The target is the General stress protein FMN-binding split barrel domain-containing protein from Actinomycetes.

Target sequence: MTQHSADQQKIHELIKDIRFAMMATSENGRVVSRPMTPLLIEDDLTLLFITQRSTDVAQQADGQSVNLTFVDSGTFVSITGTGELRDDVELKKQLWNVATTAHTEGGPEDPENVVLAVLPDSASYWESDAAPVAVFSMLKAAVTDEKAHSGGHGTVDL

Starting minibinder: SEPPTSEDLFVLNLRAIGLAYLFKYLVREEGMTEEEALKYFKENFPFDLDWEDNEIFFKDVLAQ

Folding the sequences together gives this model.
């Protein structure tokens, strides 16, 4: 019990001020990624987003594995979780009040707008003195398709 | 055989983030226009990215 709570609190502190996460989803063996802004981070690290029911991201994430990757100059966090669509008008209203940049089409009562929850399964993180070099090396390797230096990180079950 | 792993999902995210920082470098330090850098990316990095959404992300990173 206490180790999971401490791990959840650690990850929450690392990501709470990072504006974008890259969200990777899959469909028919194909992986697709796009930036997403979490609107709320629950105490158990469930992350809440707003999207539209008919979008590829909503359909690909629902009931399936997703990855969220947060990057900041001193922080790098990878979260693997499971997506879940929620159509709860009161929850949408709560998130609509927080989301100043997400007000696009319809409103919280429009059934096309849904909450995408990502329930966390595990995380890997890099922080502090080792993070800038490791993060840069991993980003460079990923773009050039080379093996990265990935020392100095932790992985936790959530 | 063909289902993507958690590692595959993570690697694609790393590629998108890496391209965002390369975009910033190409525009700010090498003098490319945003359009030239995006064209270069689409021609040289055939990743399965949602290019429309990622262009928004690239421009956000550039503004930082």
């Amino acid at each position: 019990m206490t180790q999971h709570s401490a791990d959840q609190q650690k990850i929450h502190e690392l990501i709470k001020d990072i504006r974008f996460a890259m969200m990777a989803t899959s469909e028919n063996g194909r992986v697709v990624s796009r930036p997403m802004t979490p609107l709320l981070i629950e105490d158990d690290l469930t992350l809440l987003f707003i999207t539209q029911r008919s979008t590829d991201v909503a359909q690909q994430a629902d009931g399936q594995s997703v990855n969220l990757t947060f990057v900041d100059s001193g922080t790098f966090v990878s979260i693997t979780g499971t997506g879940e669509l929620r159509d709860d008008v009161e929850l949408k209203k709560q998130l609509w009040n927080v989301a100043t940049t997400a007000h696009t089409e319809g409103g919280p009562e429009d059934p096309e707008n849904v909450v995408l929850a990502v329930l966390p399964d595990s995380a890997s993180y890099w922080e502090s003195d080792a993070a800038p070099v490791a993060v840069f090396s991993m980003l460079k390797a990923a773009v050039t398709d080379e093996k990265a230096h990935s020392g100095g990180h932790g992985t936790v079950d959530l | 055989s063909e289902p993507p792993t958690s590692e595959d999902l993570f690697v694609l995210n790393l590629r998108a983030i890496g391209l965002a920082y390369l975009f910033k470098y190409l525009v700010r330090e090498e003098g490319m226009t945003e359009e030239e850098a995006l064209k270069y990316f689409k021609e040289n990095f055939p990743f399965d990215l949602d290019w429309e959404d990622n262009e928004i992300f690239f421009k956000d990173v550039l503004a930082q």

However plausible they look, the structures and binding effects that follow are all computed, not measured.

## Candidate 1: F57Y

We begin with F57Y in the binder's third helix, where phenylalanine rests against the target's F20, M22 and P35. Relative to the starting design, our first parent, it is predicted to bind worse. The variant cannot be placed reliably on the target, so we cannot say what the added hydroxyl does.

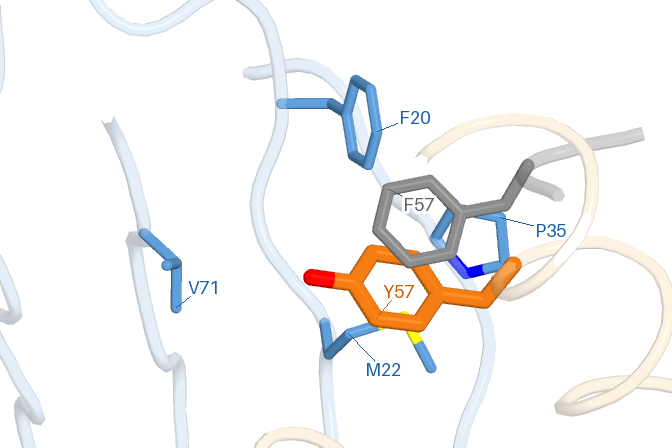
F57Y, with the old side chain in gray, the new one in orange, and target residues F20, M22, P35 and V71 in blue. Dashes in these pictures mark polar contacts in a single prediction; only those that persist from model to model count as bonds in the text.

## Candidate 2: L12A

Now look at L12A, which trims a first-helix leucine touching the target's V31, V32 and S33. The predicted call is enhanced binding, and this becomes the parent. Alanine reaches only V31; meanwhile, binder D50 loses its backbone hydrogen bond to S33, and binder D53 leaves target P35. Those losses don't explain a gain, though a smaller residue may seat the helix more comfortably.

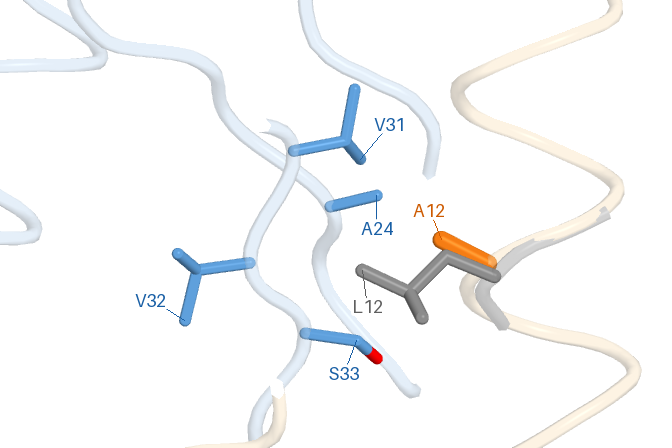
L12A beside target residues V31, V32 and S33.

## Candidate 3: D53L

D53L replaces a third-helix aspartate lying against the target's R34. Predicted affinity stays about the same, and we keep the parent. Leucine touches both R34 and neighboring P35, so perhaps the added packing just offsets losing a negative charge near arginine.

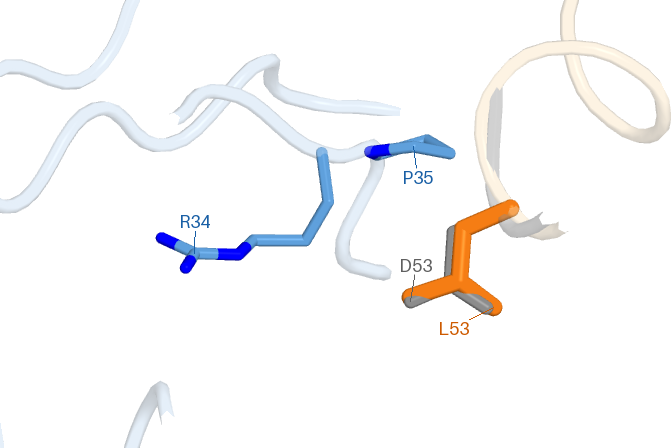
D53L with target residues R34 and P35.

## Candidate 4: G18V

G18V adds a branched side chain where the first helix grazes the target's L139 and V143. Against the parent, we expect it to bind worse. Valine meets L139, but binder I17, R15 and L19 lose their packing against target L139, A142 and V143, respectively. Binder S1 gains a hydrogen bond to the backbone of target N28, yet the extra bulk may be wedging the helices apart.

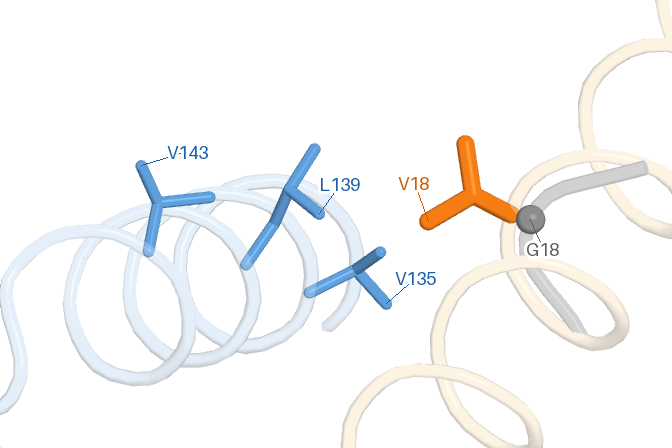
G18V facing target residues V135, L139 and V143.

## Candidate 5: E34Y+N54D

Next is E34Y+N54D. Binder E34, in the second helix, has no lasting target contact, while N54, in the third, hydrogen-bonds to the backbone of target S33. The prediction is greatly reduced binding, with no dependable structure for the complex. Aspartate cannot donate a hydrogen bond as asparagine does, which could matter, but either substitution may be responsible.

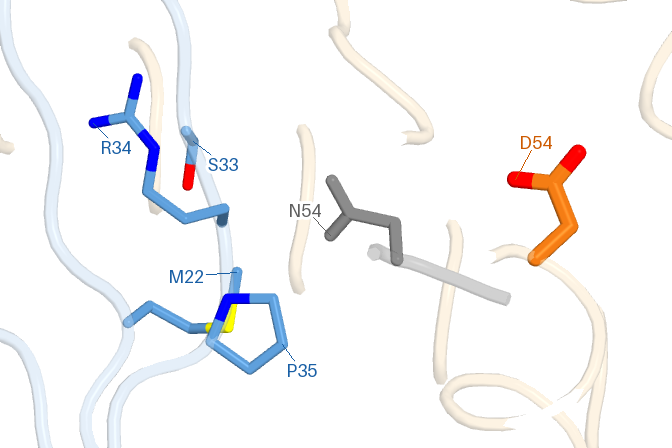
N54D, with the variant overlaid on the parent's pose, near target residues S33, R34 and P35.

## Candidate 6: F41I

F41I changes a second-helix phenylalanine that has no consistent contact with the target. Predicted affinity goes up, so the parent now carries L12A+F41I. Isoleucine doesn't engage the target either, leaving the gain unexplained by contacts. One possibility is a change in how the binder's own helices fit together.

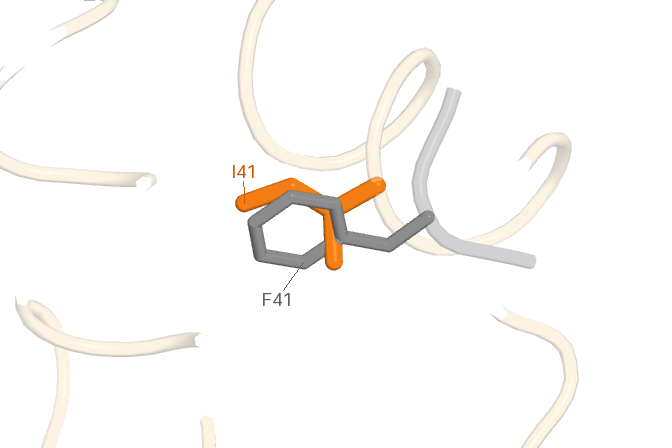
F41I, with no target residue near enough to show.

## Candidate 7: S6E+L9F

S6E+L9F alters the first helix, where S6 brushes target T80 and L9 nestles among target A24, T25, V31, S65 and V66. Compared with the parent, the pair is predicted to bind worse. Glutamate lies against T80; phenylalanine picks up target S26 and N67 but loses V66, and binder P4 leaves S26. The ring may crowd this site, although we can't separate the two substitutions.

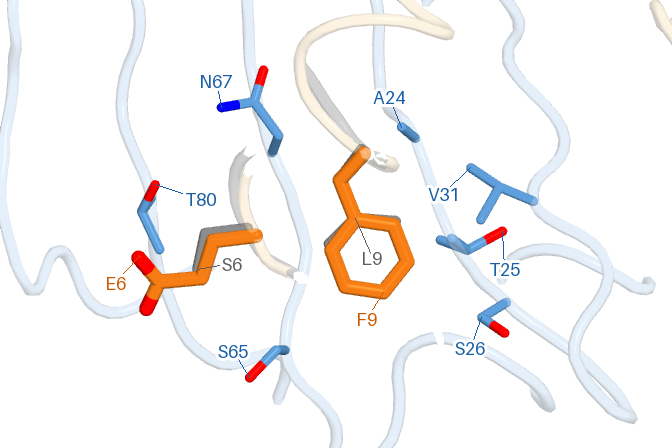
S6E+L9F with target residues including A24, S26, N67 and T80.

## Candidate 8: D60W

Consider D60W, at a third-helix aspartate that forms a salt bridge with target R19 and touches target F20. The computed call is essentially no change, so aspartate stays. Tryptophan lies against both residues, suggesting that a broad ring can make up for the lost charge pair.

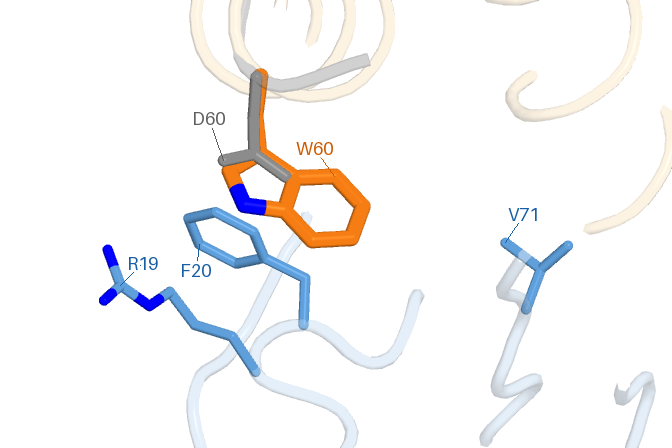
D60W near target residues R19, F20 and V71.

## Candidate 9: L9P

L9P puts proline in place of the leucine seated on the target's strands at A24, T25, V31, S65 and V66. Predicted affinity falls sharply. Proline retains only V31. Binder A16 gains target M22, but binder P4 loses target S26 and V31, and binder F10 loses target N67. Proline probably both underfills the site and distorts the helix, since it lacks a backbone amide hydrogen.

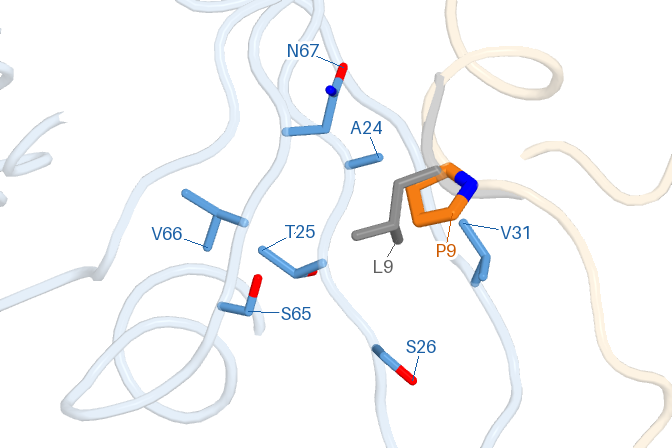
L9P among target residues including A24, V31, S65 and V66.

## Candidate 10: F10T

F10T removes a first-helix ring spanning the target's N67, F76, S78, W126 and M138. Relative to the parent, modelled binding is far worse. No trustworthy bound arrangement emerges. Threonine is short, polar and a poor helix former, so it plausibly fails to cover this partly hydrophobic patch.

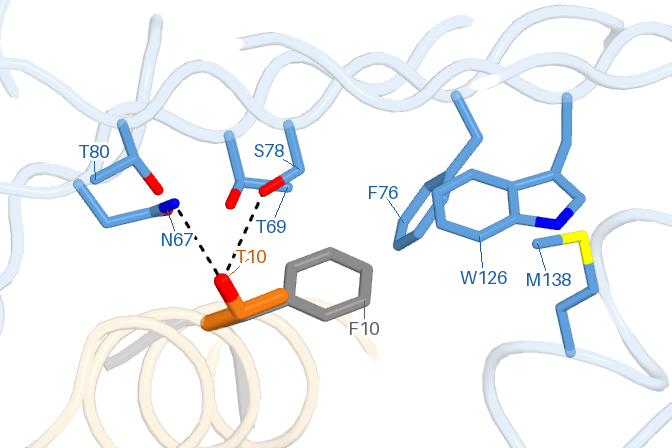
F10T with target residues including N67, F76, W126 and M138.

## Candidate 11: S6T

Take S6T, which adds a methyl group to the serine skimming target T80. It is predicted to do little to binding, and the parent stands. Threonine makes fuller contact with T80, but packing at this edge of the interface apparently counts for little.

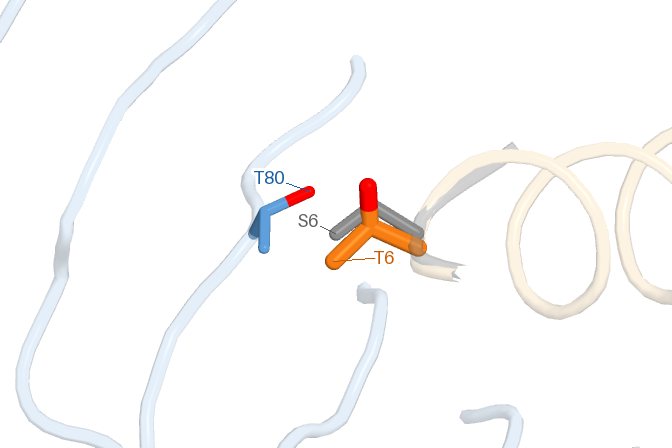
S6T beside target residue T80.

## Candidate 12: L9Y

L9Y brings tyrosine to the leucine site formed by target A24, T25, V31, S65 and V66. Predicted affinity drops a long way. Tyrosine hydrogen-bonds to target S26 and reaches N67, but gives up V31. Binder P4, F10 and D53 also lose target S26, N67 and R34, respectively. It seems the new hydrogen bond cannot pay for accommodating the ring.

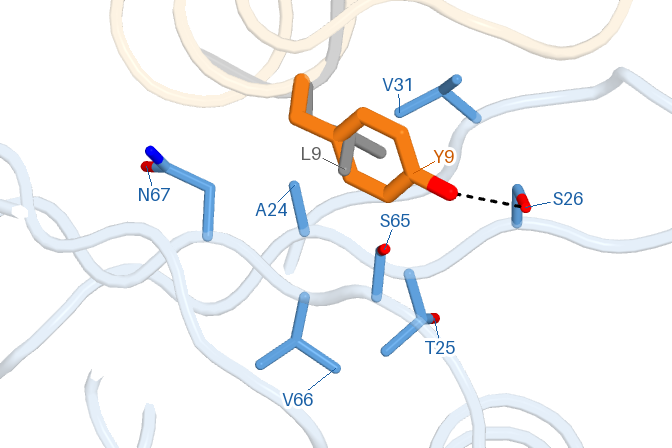
L9Y with target residues including S26, V31 and N67.

## Candidate 13: L9V+L49D

L9V+L49D shortens that same leucine and puts a charge at binder L49, a loop residue in glancing contact with target V32 and S33. We expect much worse binding than the parent's, and the complex is too uncertain to read. Valine may leave a gap, or aspartate may be shielded from water unfavorably; the pair cannot tell us which.

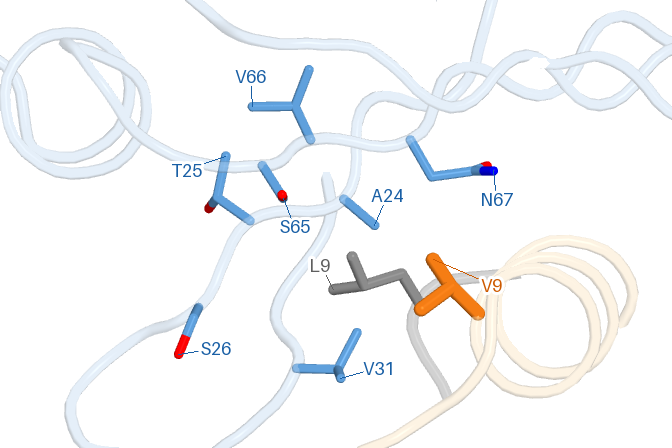
L9V near target residues including A24, V31 and V66.

## Candidate 14: F57Y+D60Y

We turn to F57Y+D60Y. In the parent, F57 touches target F20, M22 and P35, while D60 pairs with target R19 and touches F20. The predicted call is stronger binding, and both substitutions join L12A+F41I in the parent.

Y57 keeps the phenylalanine's partners, Y60 lies against R19 and F20 without the salt bridge, and binder Y21 loses target L139. The tyrosines, about a helical turn apart, may jointly cover the surface around F20. Remember that F57Y alone fared worse, but in a different parent, and we haven't seen D60Y alone, so the credit belongs to the pair.

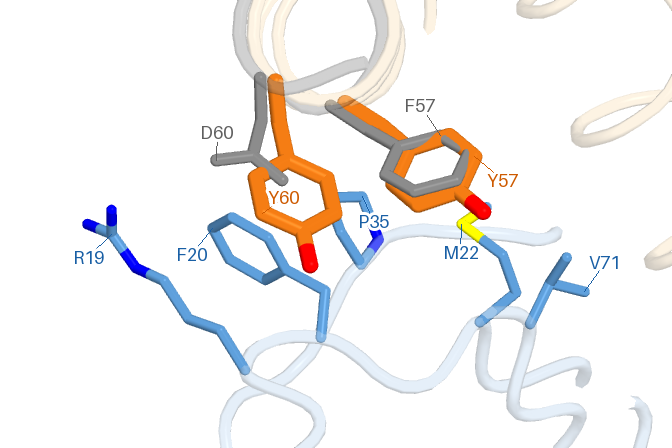
F57Y+D60Y against target residues R19, F20, M22 and P35.

## Candidate 15: N13M

N13M replaces a first-helix asparagine that hydrogen-bonds to the target's backbone at M22, A24 and N67 and to the S33 and N67 side chains, while also touching T69. Predicted affinity goes down steeply, and the variant finds no convincing placement. Methionine cannot reproduce the amide's donating and accepting roles, so it probably leaves polar target groups without partners.

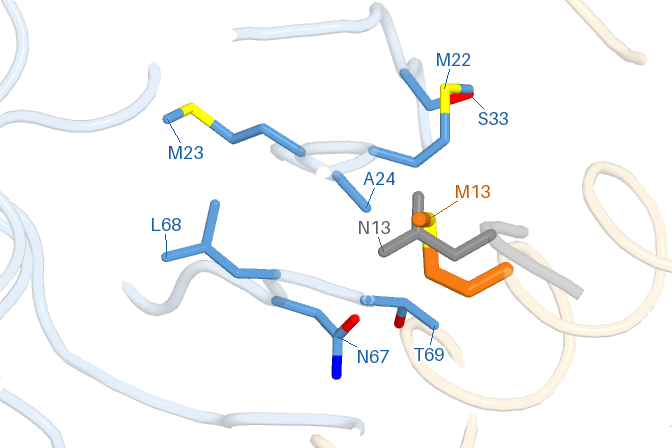
N13M amid target residues including M22, A24, S33 and N67.

## Candidate 16: L14Y+A16Y

L14Y+A16Y enlarges two first-helix residues: L14 contacts target F76, M138, L139 and A142, and A16 just reaches target M22 and S33. Relative to the parent, predicted binding is far worse.

Y14 adds target A148 and hydrogen bonds to the M138 and L139 backbone. Y16 presses on M22 and S33 and bonds to the backbone of target V31, while binder Y21 gains target V135. However, binder F10 loses target N67 and M138, and binder R15 loses its bond to the A142 backbone. Together, the rings may lever the helix out of its seat.

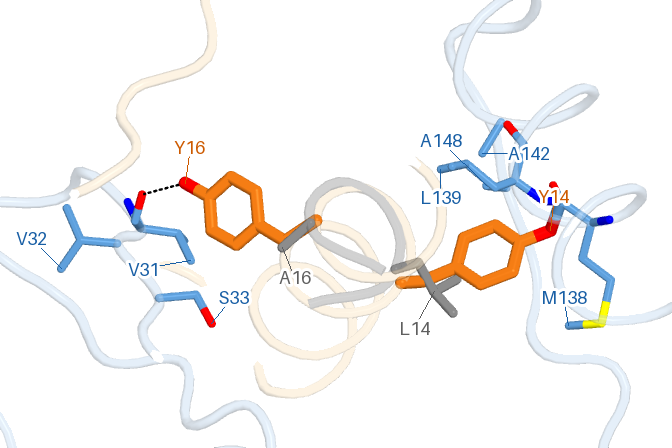
L14Y+A16Y with target residues including V31, S33, M138 and L139.

## Candidate 17: F10L

Here is F10L, at the ring now touching target N67, F76, S78 and M138. The prediction is roughly unchanged binding, so we retain phenylalanine. Leucine keeps only N67, and contacts alone don't explain the tolerance. Given the result with threonine, a sizeable hydrophobic residue that suits a helix may be enough.

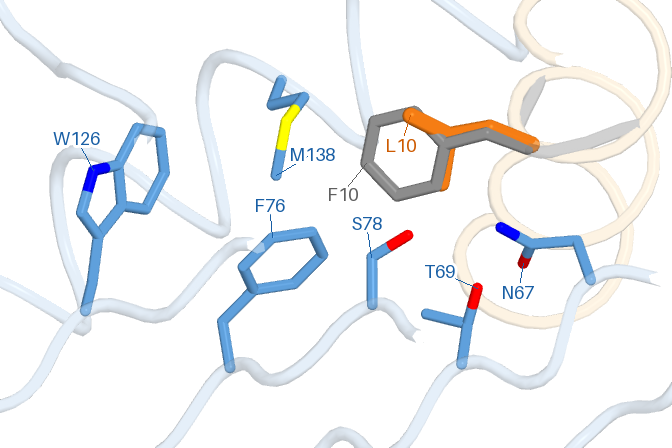
F10L near target residues including N67, F76, S78 and M138.

## Candidate 18: L9Y

L9Y returns, now in the parent carrying Y57 and Y60, where leucine still contacts target A24, T25, V31, S65 and V66. Predicted affinity goes down. Tyrosine again gains a hydrogen bond to target S26 and loses V31, while binder P4 loses S26. The penalty is smaller this time, but the repetition suggests a local problem of fit.

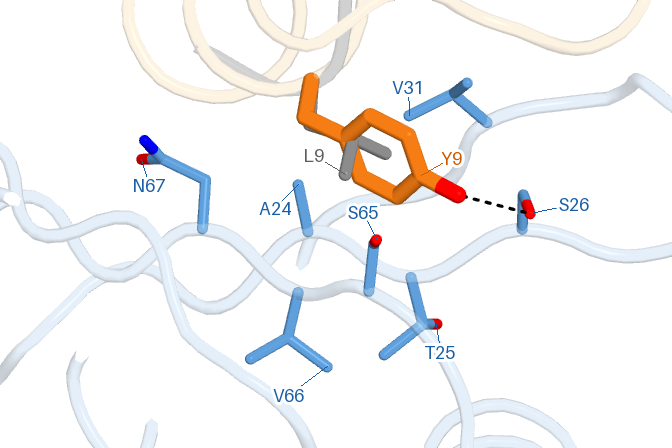
L9Y beside target residues including A24, S26 and V31.

## Candidate 19: L9D+F47L

L9D+F47L puts a charge in that same leucine site and shrinks binder F47, a loop residue resting on target V143. Set against the parent, it is expected to bind far worse. Aspartate holds only target A24, and L47 has no persistent target contact. Burying a carboxylate is probably costly, though the loss at V143 may contribute too.

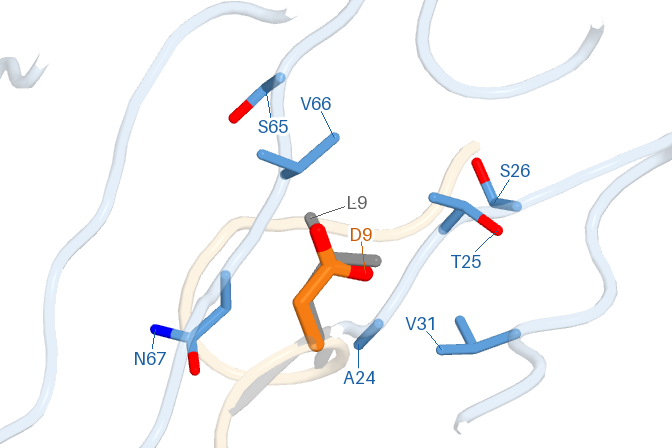
L9D among target residues including A24, V31 and V66.

## What this target wants

The best design carries L12A+F41I+F57Y+D60Y: SEPPTSEDLFVANLRAIGLAYLFKYLVREEGMTEEEALKYIKENFPFDLDWEDNEIYFKYVLAQ

It is predicted to bind far better than the starting design, and its interface is modelled with confidence.

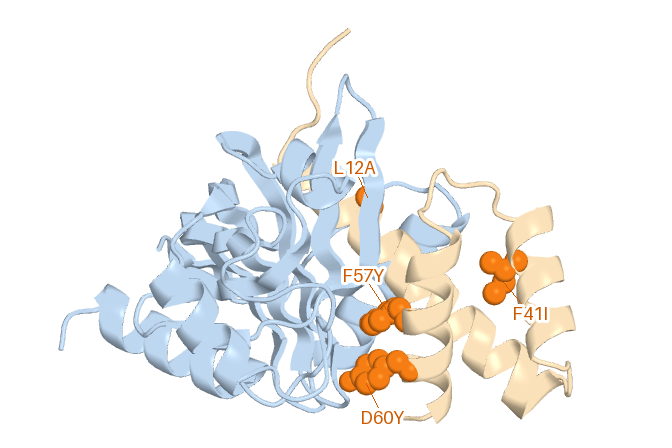
The final complex, with the target in pale blue, the binder in pale orange, and the side chains changed by L12A+F41I+F57Y+D60Y as orange spheres.

The predictions favor a first helix fitted closely to the target's strands. On the binder, that means leucine at position 9, asparagine at 13 for its hydrogen bonds, and phenylalanine or leucine at 10. Small residues do better at 12 and 18, with alanine preferred to leucine and glycine to valine. The best design also keeps L14, R15, I17 and F47 against the target's helix from M138 to V143, and N54 bonded to target S33, although no substitution isolates their contributions.

In the binder's third helix, the predictions favor tyrosines together at 57 and 60, covering target R19, F20, M22 and P35. Away from the interface, they prefer isoleucine to phenylalanine at 41.

They steer us away from proline or tyrosine at binder position 9, threonine at 10 and methionine at 13. Less directly, because the evidence comes from pairs, they discourage a charge at 9 and bulky rings at 14 and 16. Throughout, an extra contact tends to offer no predicted benefit when it disturbs how the first helix sits.